# Antibody variants against a tail fiber assembly protein

Target, tail fiber assembly protein: MYNEYEPHVLGEVCTVYFSKDNPSEYQVFPEPTDLENWYVYQTTDTRELNGKSYDPSTGGLVDTLVPRETIQALRSEAYKNEADHLYMDAQYDIRTGKKTEDEAYKPWLEKVAEIKSRFPFND

Starting antibody Fv, each chain numbered sequentially: VH: QVQLQESGPGLVKPSQTLSLTCSFSGFSLSDSGIGVGWIRQPSGKGLEWLAHIDGDDDKDYNPSLKSRLTISKDTSKNQVSLKITSVTAADTAVYFCARAMEYYYPLDSWGQGTLVTVSS VL: DIQMTQSTSSLSASVGDRVTITCRASQSISNDLNWYQQKPGKAVKLLIYWASYLQSGVPSRFSGSGSGTDYTLTISSLQQEDFATYFCQQYYSSSLTFGQGTKLEIK

In silico complex, binder last:
């Protein structure tokens, strides 16, 4: 049923099976018993598969797309866990005259930018 | 000092495209985490959020209106634009732009609004 | 969409009164709620963010409270300049929605 497959040898053709139900999922081994539910792709370097999905319209690979709403949810959780206190600090510093608006928001803006870079939207 | 000012056509005929511009000063849309949103208010009615754009050019639209809305920015001019296609009398409202904080979406500075009337 | 309901459309009060304005969400919004003040001919003003935090420049007679689905804005001693319409707004979802507004009128 399952056999451990030898690692890919660079330059040799490797057969890759992409799921028709989820073209970002693939396996190199074992060969699926229900091949009609899989796209068959061939490569000489399995490192090209990273972050890719099979595109049946071209027979090639495209970047895996994450739904925008999923990215937004990940960002929102990170903002609440990591950025909230910086925004509250900024409001306090502005209210008390300790900092200008530009100075006060800077740490919060930097954290928001870092979070966005961790969870980028797809093109 | 943050200031925003809306400008628009005043009067638009049904089926035309309504174009609005928000000109602002005291902040830049080059910063991640700051944006500009559009809100409208029909006479004697409540506020309806329309769209938002931030410094990363990320855009969000009111789902009920999304097919008719386009938001864009010109960072060098400190301007944000909103287009609404195929207008009807239901689009008659005062239109506001406001600075939005990406995370909290508090609209912490608003323009005074511009009236747009859709009439034959 | 999350529906925000302000069940009272109009309130009458006198200067010096304690006033509460309520806002109910159609689902729990985890304090992701702002309050705004609108006067005719003036820019809308943010009063309260994150359900209970006072925006800079807003007088301390304003306060916010609540949790889950039920939120309130309180004015502890009403002043002449506080006669306005007050809106709540949720941002728990990316589709922002406002309450219908509560107009506070002089008695």
């Amino acid at each position: 049923m399952y056999n451990e497959y030898e690692p890919h040898v660079l330059g040799e053709v490797c057969t890759v099976y992409f799921s028709k139900d989820n073209p970002s999922e693939y396996q190199v081994f074992p060969e699926p018993t229900d091949l009609e539910n899989w796209y068959v792709y061939q490569t000489t370097d399995t490192r090209e598969l990273n972050g890719k999905s099979y595109d049946p319209s071209t027979g090639g690979l495209v970047d895996t797309l994450v739904p925008r709403e999923t990215i937004q949810a990940l960002r929102s959780e990170a903002y609440k866990n990591e950025a909230d206190h910086l925004y509250m600090d900024a409001q306090y510093d502005i209210r008390t005259g300790k900092k200008t608006e530009d100075e006060a928001y800077k740490p919060w803006l930097e954290k928001v930018a870092e979070i966005k870079s961790r969870f980028p939207f797809n093109d | 000092q943050v200031q925003l000012q809306e400008s628009g056509p005043g009067l638009v005929k049904p089926s035309q495209t309504l174009s609005l511009t928000c000109s602002f000063s005291g902040f830049s849309l080059s910063d991640s985490g700051i944006g500009v949103g559009w809100i409208r208010q029909p006479s004697g009615k409540g506020l309806e959020w329309l769209a938002h754009i931030d410094g990363d050019d990320d855009k969000d639209y009111n789902p009920s209106l999304k097919s008719r809305l386009t938001i864009s920015k010109d960072t060098s001019k400190n301007q944000v634009s909103l287009k609404i296609t195929s207008v009807t009398a239901a689009d008659t409202a005062v239109y506001f732009c406001a600075r939005a904080m990406e995370y909290y979406y508090p609209l912490d500075s608003w323009g005074q609004g511009t009236l747009v009337t859709v009439s034959s | 969409d999350i529906q925000m309901t302000q069940s009272t459309s109009s309130l009458s009060a006198s200067v010096g009164d304690r006033v509460t304005i309520t806002c109910r969400a159609s689902q729990s919004i985890s304090n992701d709620l702002n309050w705004y003040q609108q006067k005719p001919g003036k820019a809308v003003k943010l009063l309260i963010y994150w359900a209970s935090y006072l925006q800079s420049g807003v007088p301390s007679r304003f306060s916010g409270s609540g949790s889950g689905t039920d939120y309130t804005l309180t004015i502890s001693s009403l002043q002449q300049e506080d006669f306005a319409t007050y809106f709540c707004q949720q941002y728990y979802s990316s589709s922002l929605t406002f309450g219908q507004g509560t107009k506070l009128e002089i008695k």

All structures and effects described here are model predictions, untested by experiment.

## The light chain and the target's Y87 helix

The first variant combined heavy-chain Y104N with light-chain Y49H+W50Y. Both tyrosines had rested on target Y87, Y49 also on Q91, and W50 on D84 and M88. The takeaway was that predicted binding held steady, so the starting Fv remained the working design. The smaller residues kept only some of these contacts, and heavy-chain D58 gained a salt bridge to target K116, which may have compensated.

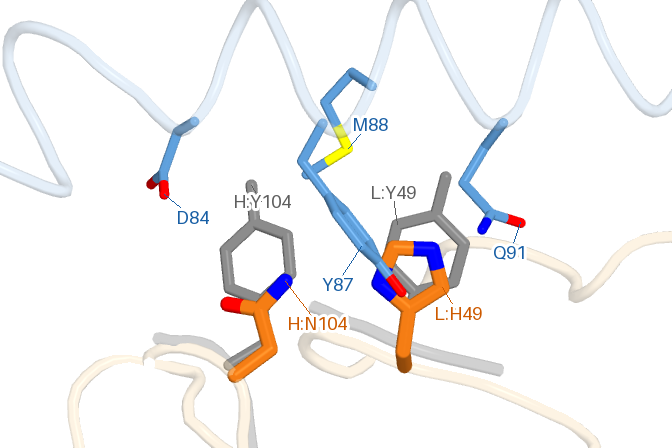
Light-chain Y49H and heavy-chain Y104N near target D84, Y87, M88 and Q91, with old side chains gray, new ones orange and target residues blue. The close-ups each come from a single predicted structure, whose polar contacts are dashed; the text goes by what most predictions agree on, which may be fewer bonds.

Next came heavy-chain L29S with light-chain Q55Y. L29 had no stable target contact, and Q55 only grazed target Q91 and R95. The pair made for a better predicted binder and became the working design. Y55 lay against target Q91, and neighboring light-chain S56 gained a backbone hydrogen bond to Q91 and contact with I94. The ring's broader surface may have helped, although an indirect effect of L29S could not be excluded.

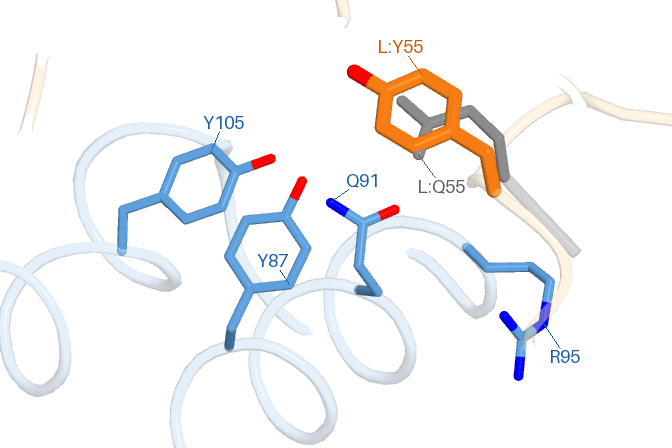
Light-chain Q55Y near target Y87, Q91, R95 and Y105.

## The heavy-chain loops and the target's W108 helix

Heavy-chain D54E+M101L altered a salt-bridge partner of target K116 and a methionine lying against target Y87, Y105 and W108. The computed consequence for complex formation was a loss, and the variant was dropped. E54 kept the bridge, but L101 no longer reached target Y105, and backbone hydrogen bonds disappeared elsewhere. Branched leucine may have fitted the aromatic cluster less well than flexible methionine.

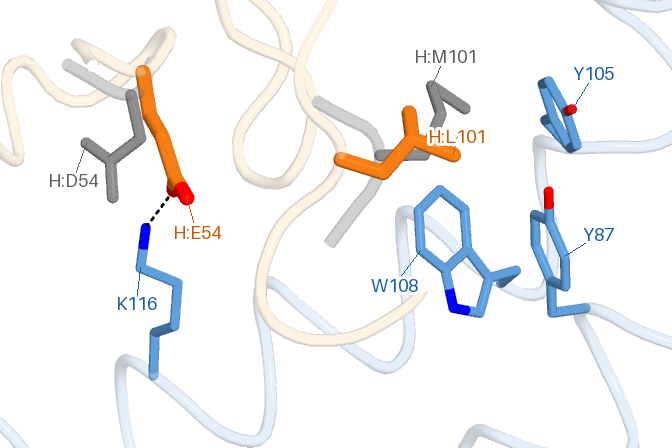
Heavy-chain D54E+M101L near target Y87, Y105, W108 and K116.

Heavy-chain R99M+M101W was joined by the light-chain reversion Y55Q. R99 had formed a salt bridge with target E101, M101 had met the aromatic cluster, and Y55 had touched target Q91. Predicted binding deteriorated sharply, and the working design stood. The complex could not be modelled reliably, so the lost charge and tryptophan's bulk were only possible causes.

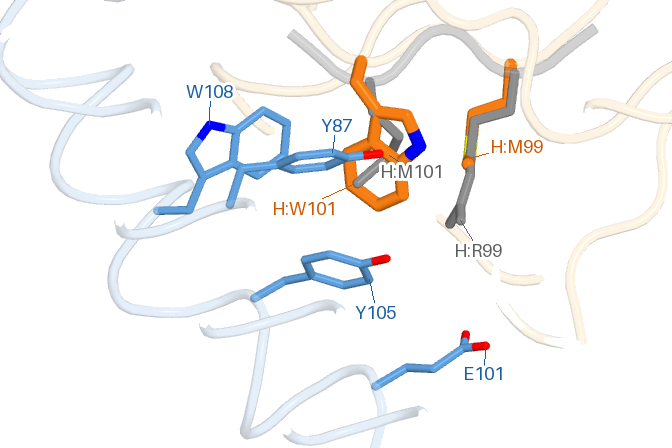
Heavy-chain R99M+M101W with target Y87, E101, Y105 and W108.

Heavy-chain G33A+Y103P replaced a glycine that skimmed target W108, L109 and V112 and a tyrosine resting on target Y79. The result was an essentially unchanged binder in the prediction, and it was not kept. A33 settled against those hydrophobic residues and P103 still met Y79, but the added packing brought no evident net benefit.

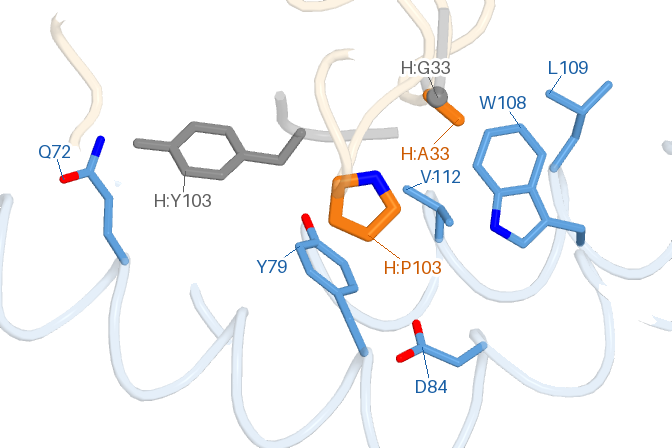
Heavy-chain G33A+Y103P near target Y79, W108, L109 and V112.

In heavy-chain D31L+D56E+E102D, the original residues had contacted target L109, K116 and Y79, respectively. The changes made little difference to modelled complex formation and were set aside. Heavy-chain E56 and D102 formed salt bridges with target K116, and the latter also hydrogen-bonded to target Y79. CDR-H1, however, lost contacts with target L109, A113 and K116, perhaps cancelling the gains.

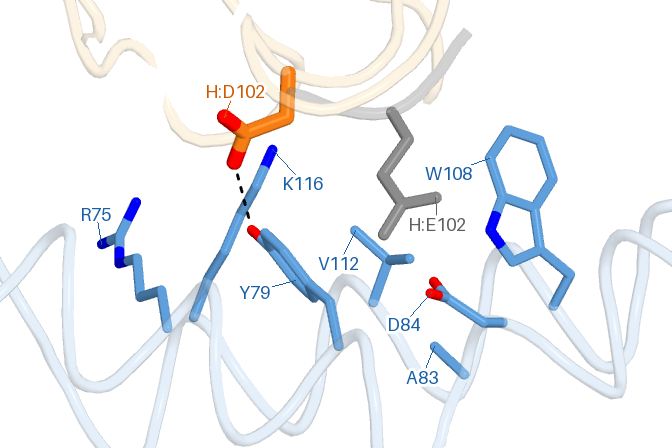
Heavy-chain E102D near target Y79, W108, V112 and K116.

## Light-chain aromatics and heavy-chain charges

Light-chain Y49F+W50F+S94L changed the rings that met target Y87, Q91 and M88, along with a serine lacking any stable contact. Predicted binding stayed level, leaving the working design in place. The phenylalanines preserved the packing, and L94 reached target Q72. Ring surface therefore seemed to matter more here than the polar groups of tyrosine and tryptophan.

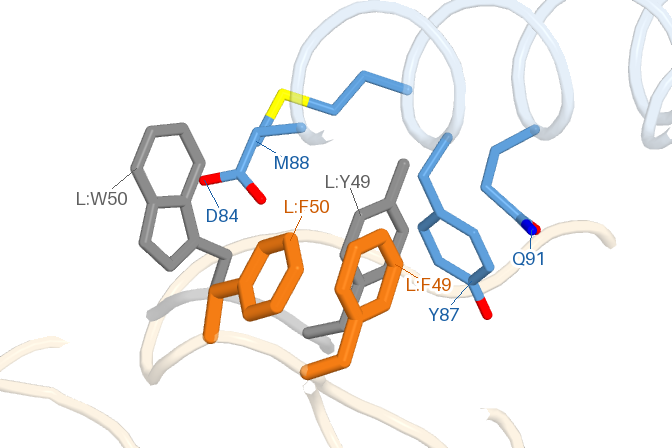
Light-chain Y49F+W50F near target D84, Y87, M88 and Q91.

Heavy-chain D56P+D60N+R99L replaced residues paired with target K116, R68 and E101, respectively. This made for a worse predicted binder, which was discarded. No dependable binding geometry emerged. Removing complementary charges was a plausible cause, particularly as the earlier variant lacking R99 had also suffered, but proline could equally have distorted CDR-H2.

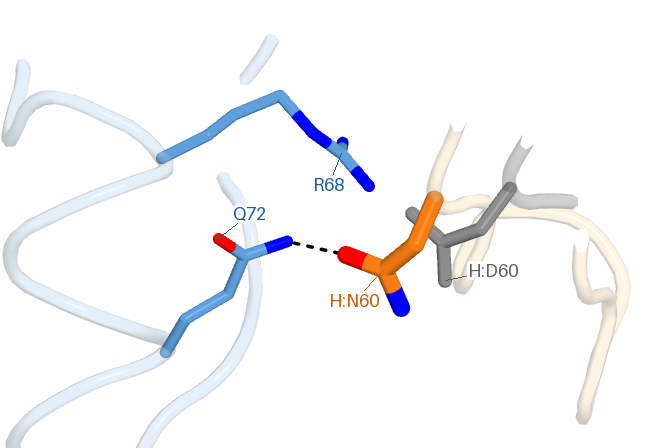
Heavy-chain D60N with target R68 and Q72.

## CDR-H3 and the surrounding loops

Heavy-chain D31L+Y103L was combined with light-chain Y91S. D31 had touched target L109 and Y103 target Y79, while Y91 had no regular partner. The computed consequence was a gain in binding, and this became the working design. None of the new side chains consistently touched the target. Instead, heavy-chain Y104 took up contact with target Y79, and heavy-chain S28 and D60 hydrogen-bonded to target D102 and Q72. Those bonds had also appeared, without net benefit, in the earlier D31L variant, so a rearrangement of CDR-H3 may have mattered more.

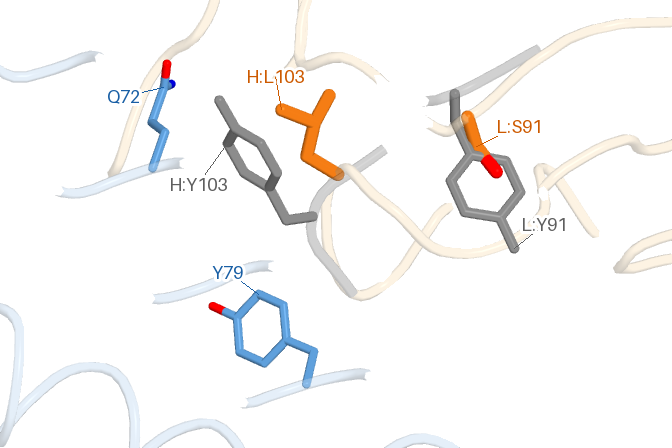
Heavy-chain Y103L and light-chain Y91S with target Q72 and Y79.

In heavy-chain I34M+G55S+D56E, only D56 had been engaging the target, through a salt bridge to K116. Expected binding held steady, and the changes were not retained. M34 and S55 made no lasting contact, and E56 merely brushed target A113 and K116. The bridge may have been dispensable because other acidic residues lay near that lysine.

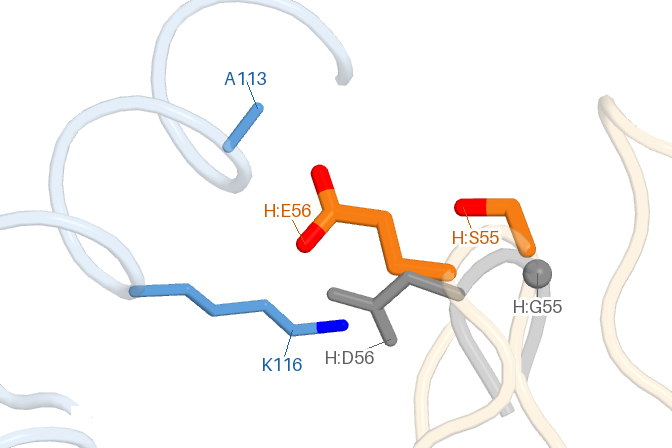
Heavy-chain G55S+D56E near target A113 and K116.

Heavy-chain D58E+Y105L came with light-chain Y92D. D58 had bridged to target R75 and K116 and touched F121. Heavy-chain Y105 had lain against target D84, Y87 and W108, hydrogen-bonding to D84 and W108, whereas Y92 had no stable contact. The combination made for a better predicted binder and was carried forward. E58 kept its partners and added packing against K116, while D92 just reached target K80. L105 lost the hydrogen bonds, but heavy-chain Y104 formed one with target W108. Glutamate's reach and the negative charge near K80 may have outweighed the losses.

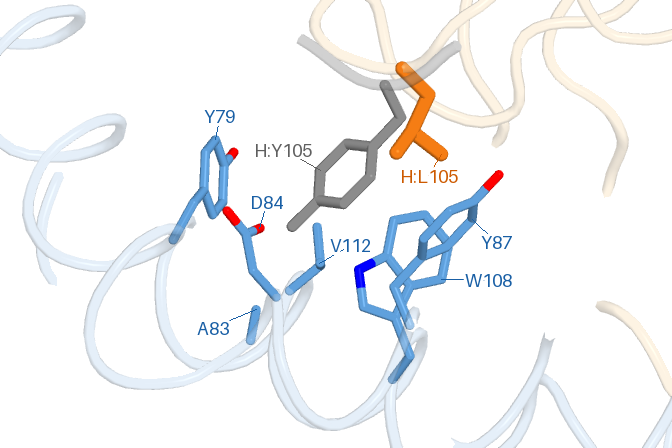
Heavy-chain Y105L near target D84, Y87 and W108.

The heavy-chain reversion L105Y was then paired with light-chain S30R. L105 had rested on target Y87 and W108, and S30 had grazed target K80. Modelled complex formation showed a gain, giving a new working design. Y105 recovered its hydrogen bonds to target D84 and W108 as heavy-chain Y104 gave up its own. R30 formed a salt bridge with target E77, despite lying against the like-charged K80. Either change could have supplied the benefit, so the preceding gain was no proof that leucine suited position 105.

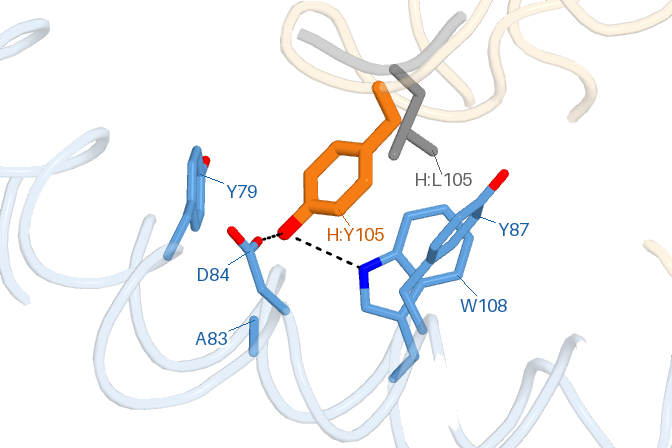
Heavy-chain L105Y near target Y79, D84, Y87 and W108.

Heavy-chain S29A+E58D+E102G altered a serine without stable contacts and the glutamates paired with target K116, of which E102 also lay against target W108 and V112. Predicted binding deteriorated, and the variant was rejected. D58 kept its salt bridges but lost its packing against K116, and G102 scarcely reached W108. Losing the side chain at 102 was a likely contributor, although it was not tested alone.

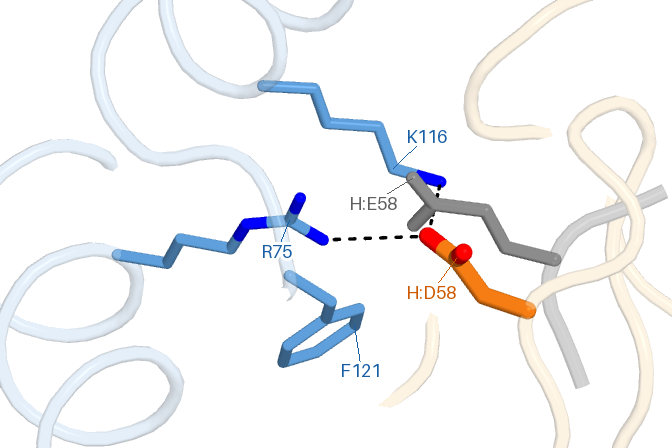
Heavy-chain E58D near target R75, K116 and F121.

Heavy-chain S30Y+E102H replaced a serine that skimmed target D102 and the same glutamate beside target W108, V112 and K116. This made for a worse predicted binder and was not adopted. Y30 found no stable partner. H102 kept the hydrophobic contacts and hydrogen-bonded to target Y79, but lacked the salt bridge to K116. Together with the aspartate and glycine variants, this suggested that negative charge mattered at heavy-chain position 102.

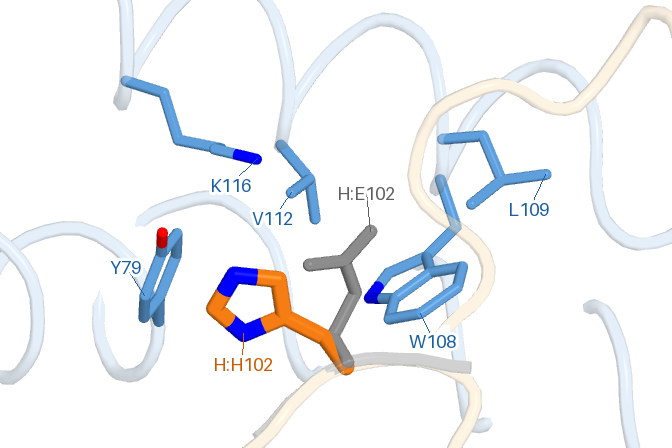
Heavy-chain E102H near target Y79, W108, V112 and K116.

## The whole interface

The best design arose from heavy-chain L105Y with light-chain S30R and was predicted to bind far better than the starting Fv. Its net changes were heavy-chain L29S+D31L+D58E+Y103L and light-chain S30R+Q55Y+Y91S+Y92D.

Final design: VH: QVQLQESGPGLVKPSQTLSLTCSFSGFSSSLSGIGVGWIRQPSGKGLEWLAHIDGDDEKDYNPSLKSRLTISKDTSKNQVSLKITSVTAADTAVYFCARAMELYYPLDSWGQGTLVTVSS VL: DIQMTQSTSSLSASVGDRVTITCRASQSIRNDLNWYQQKPGKAVKLLIYWASYLYSGVPSRFSGSGSGTDYTLTISSLQQEDFATYFCQQSDSSSLTFGQGTKLEIK

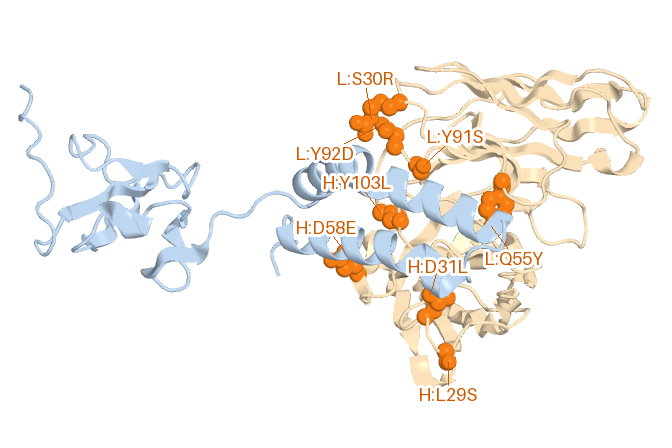
The final complex, with the target pale blue, the binder pale orange and side chains that differ from the start as orange spheres.

The predictions favored complementary charges around an aromatic and hydrophobic center. On the heavy chain, this meant acids at 54, 56, 58 and 102 around target K116, with glutamate at 58 also reaching R75 and the bridge from 56 appearing expendable. Heavy-chain D60 paired with target R68 and R99 with target E101, while light-chain R30 and D32 paired with target E77 and K80.

In the center, the favored arrangement placed heavy-chain M101 against target W108 and L109, Y104 against target Y79, and Y105 among target D84, Y87 and W108. Light-chain rings at 49, 50 and 53 covered target Y87 and M88, with other ring types tolerated at 49 and 50. The predictions argued against neutralizing heavy-chain R99 or E102, stripping charges from CDR-H2, or placing a branched or bulky residue at heavy-chain 101. Because the changes came in groups, each of these preferences remained an inference.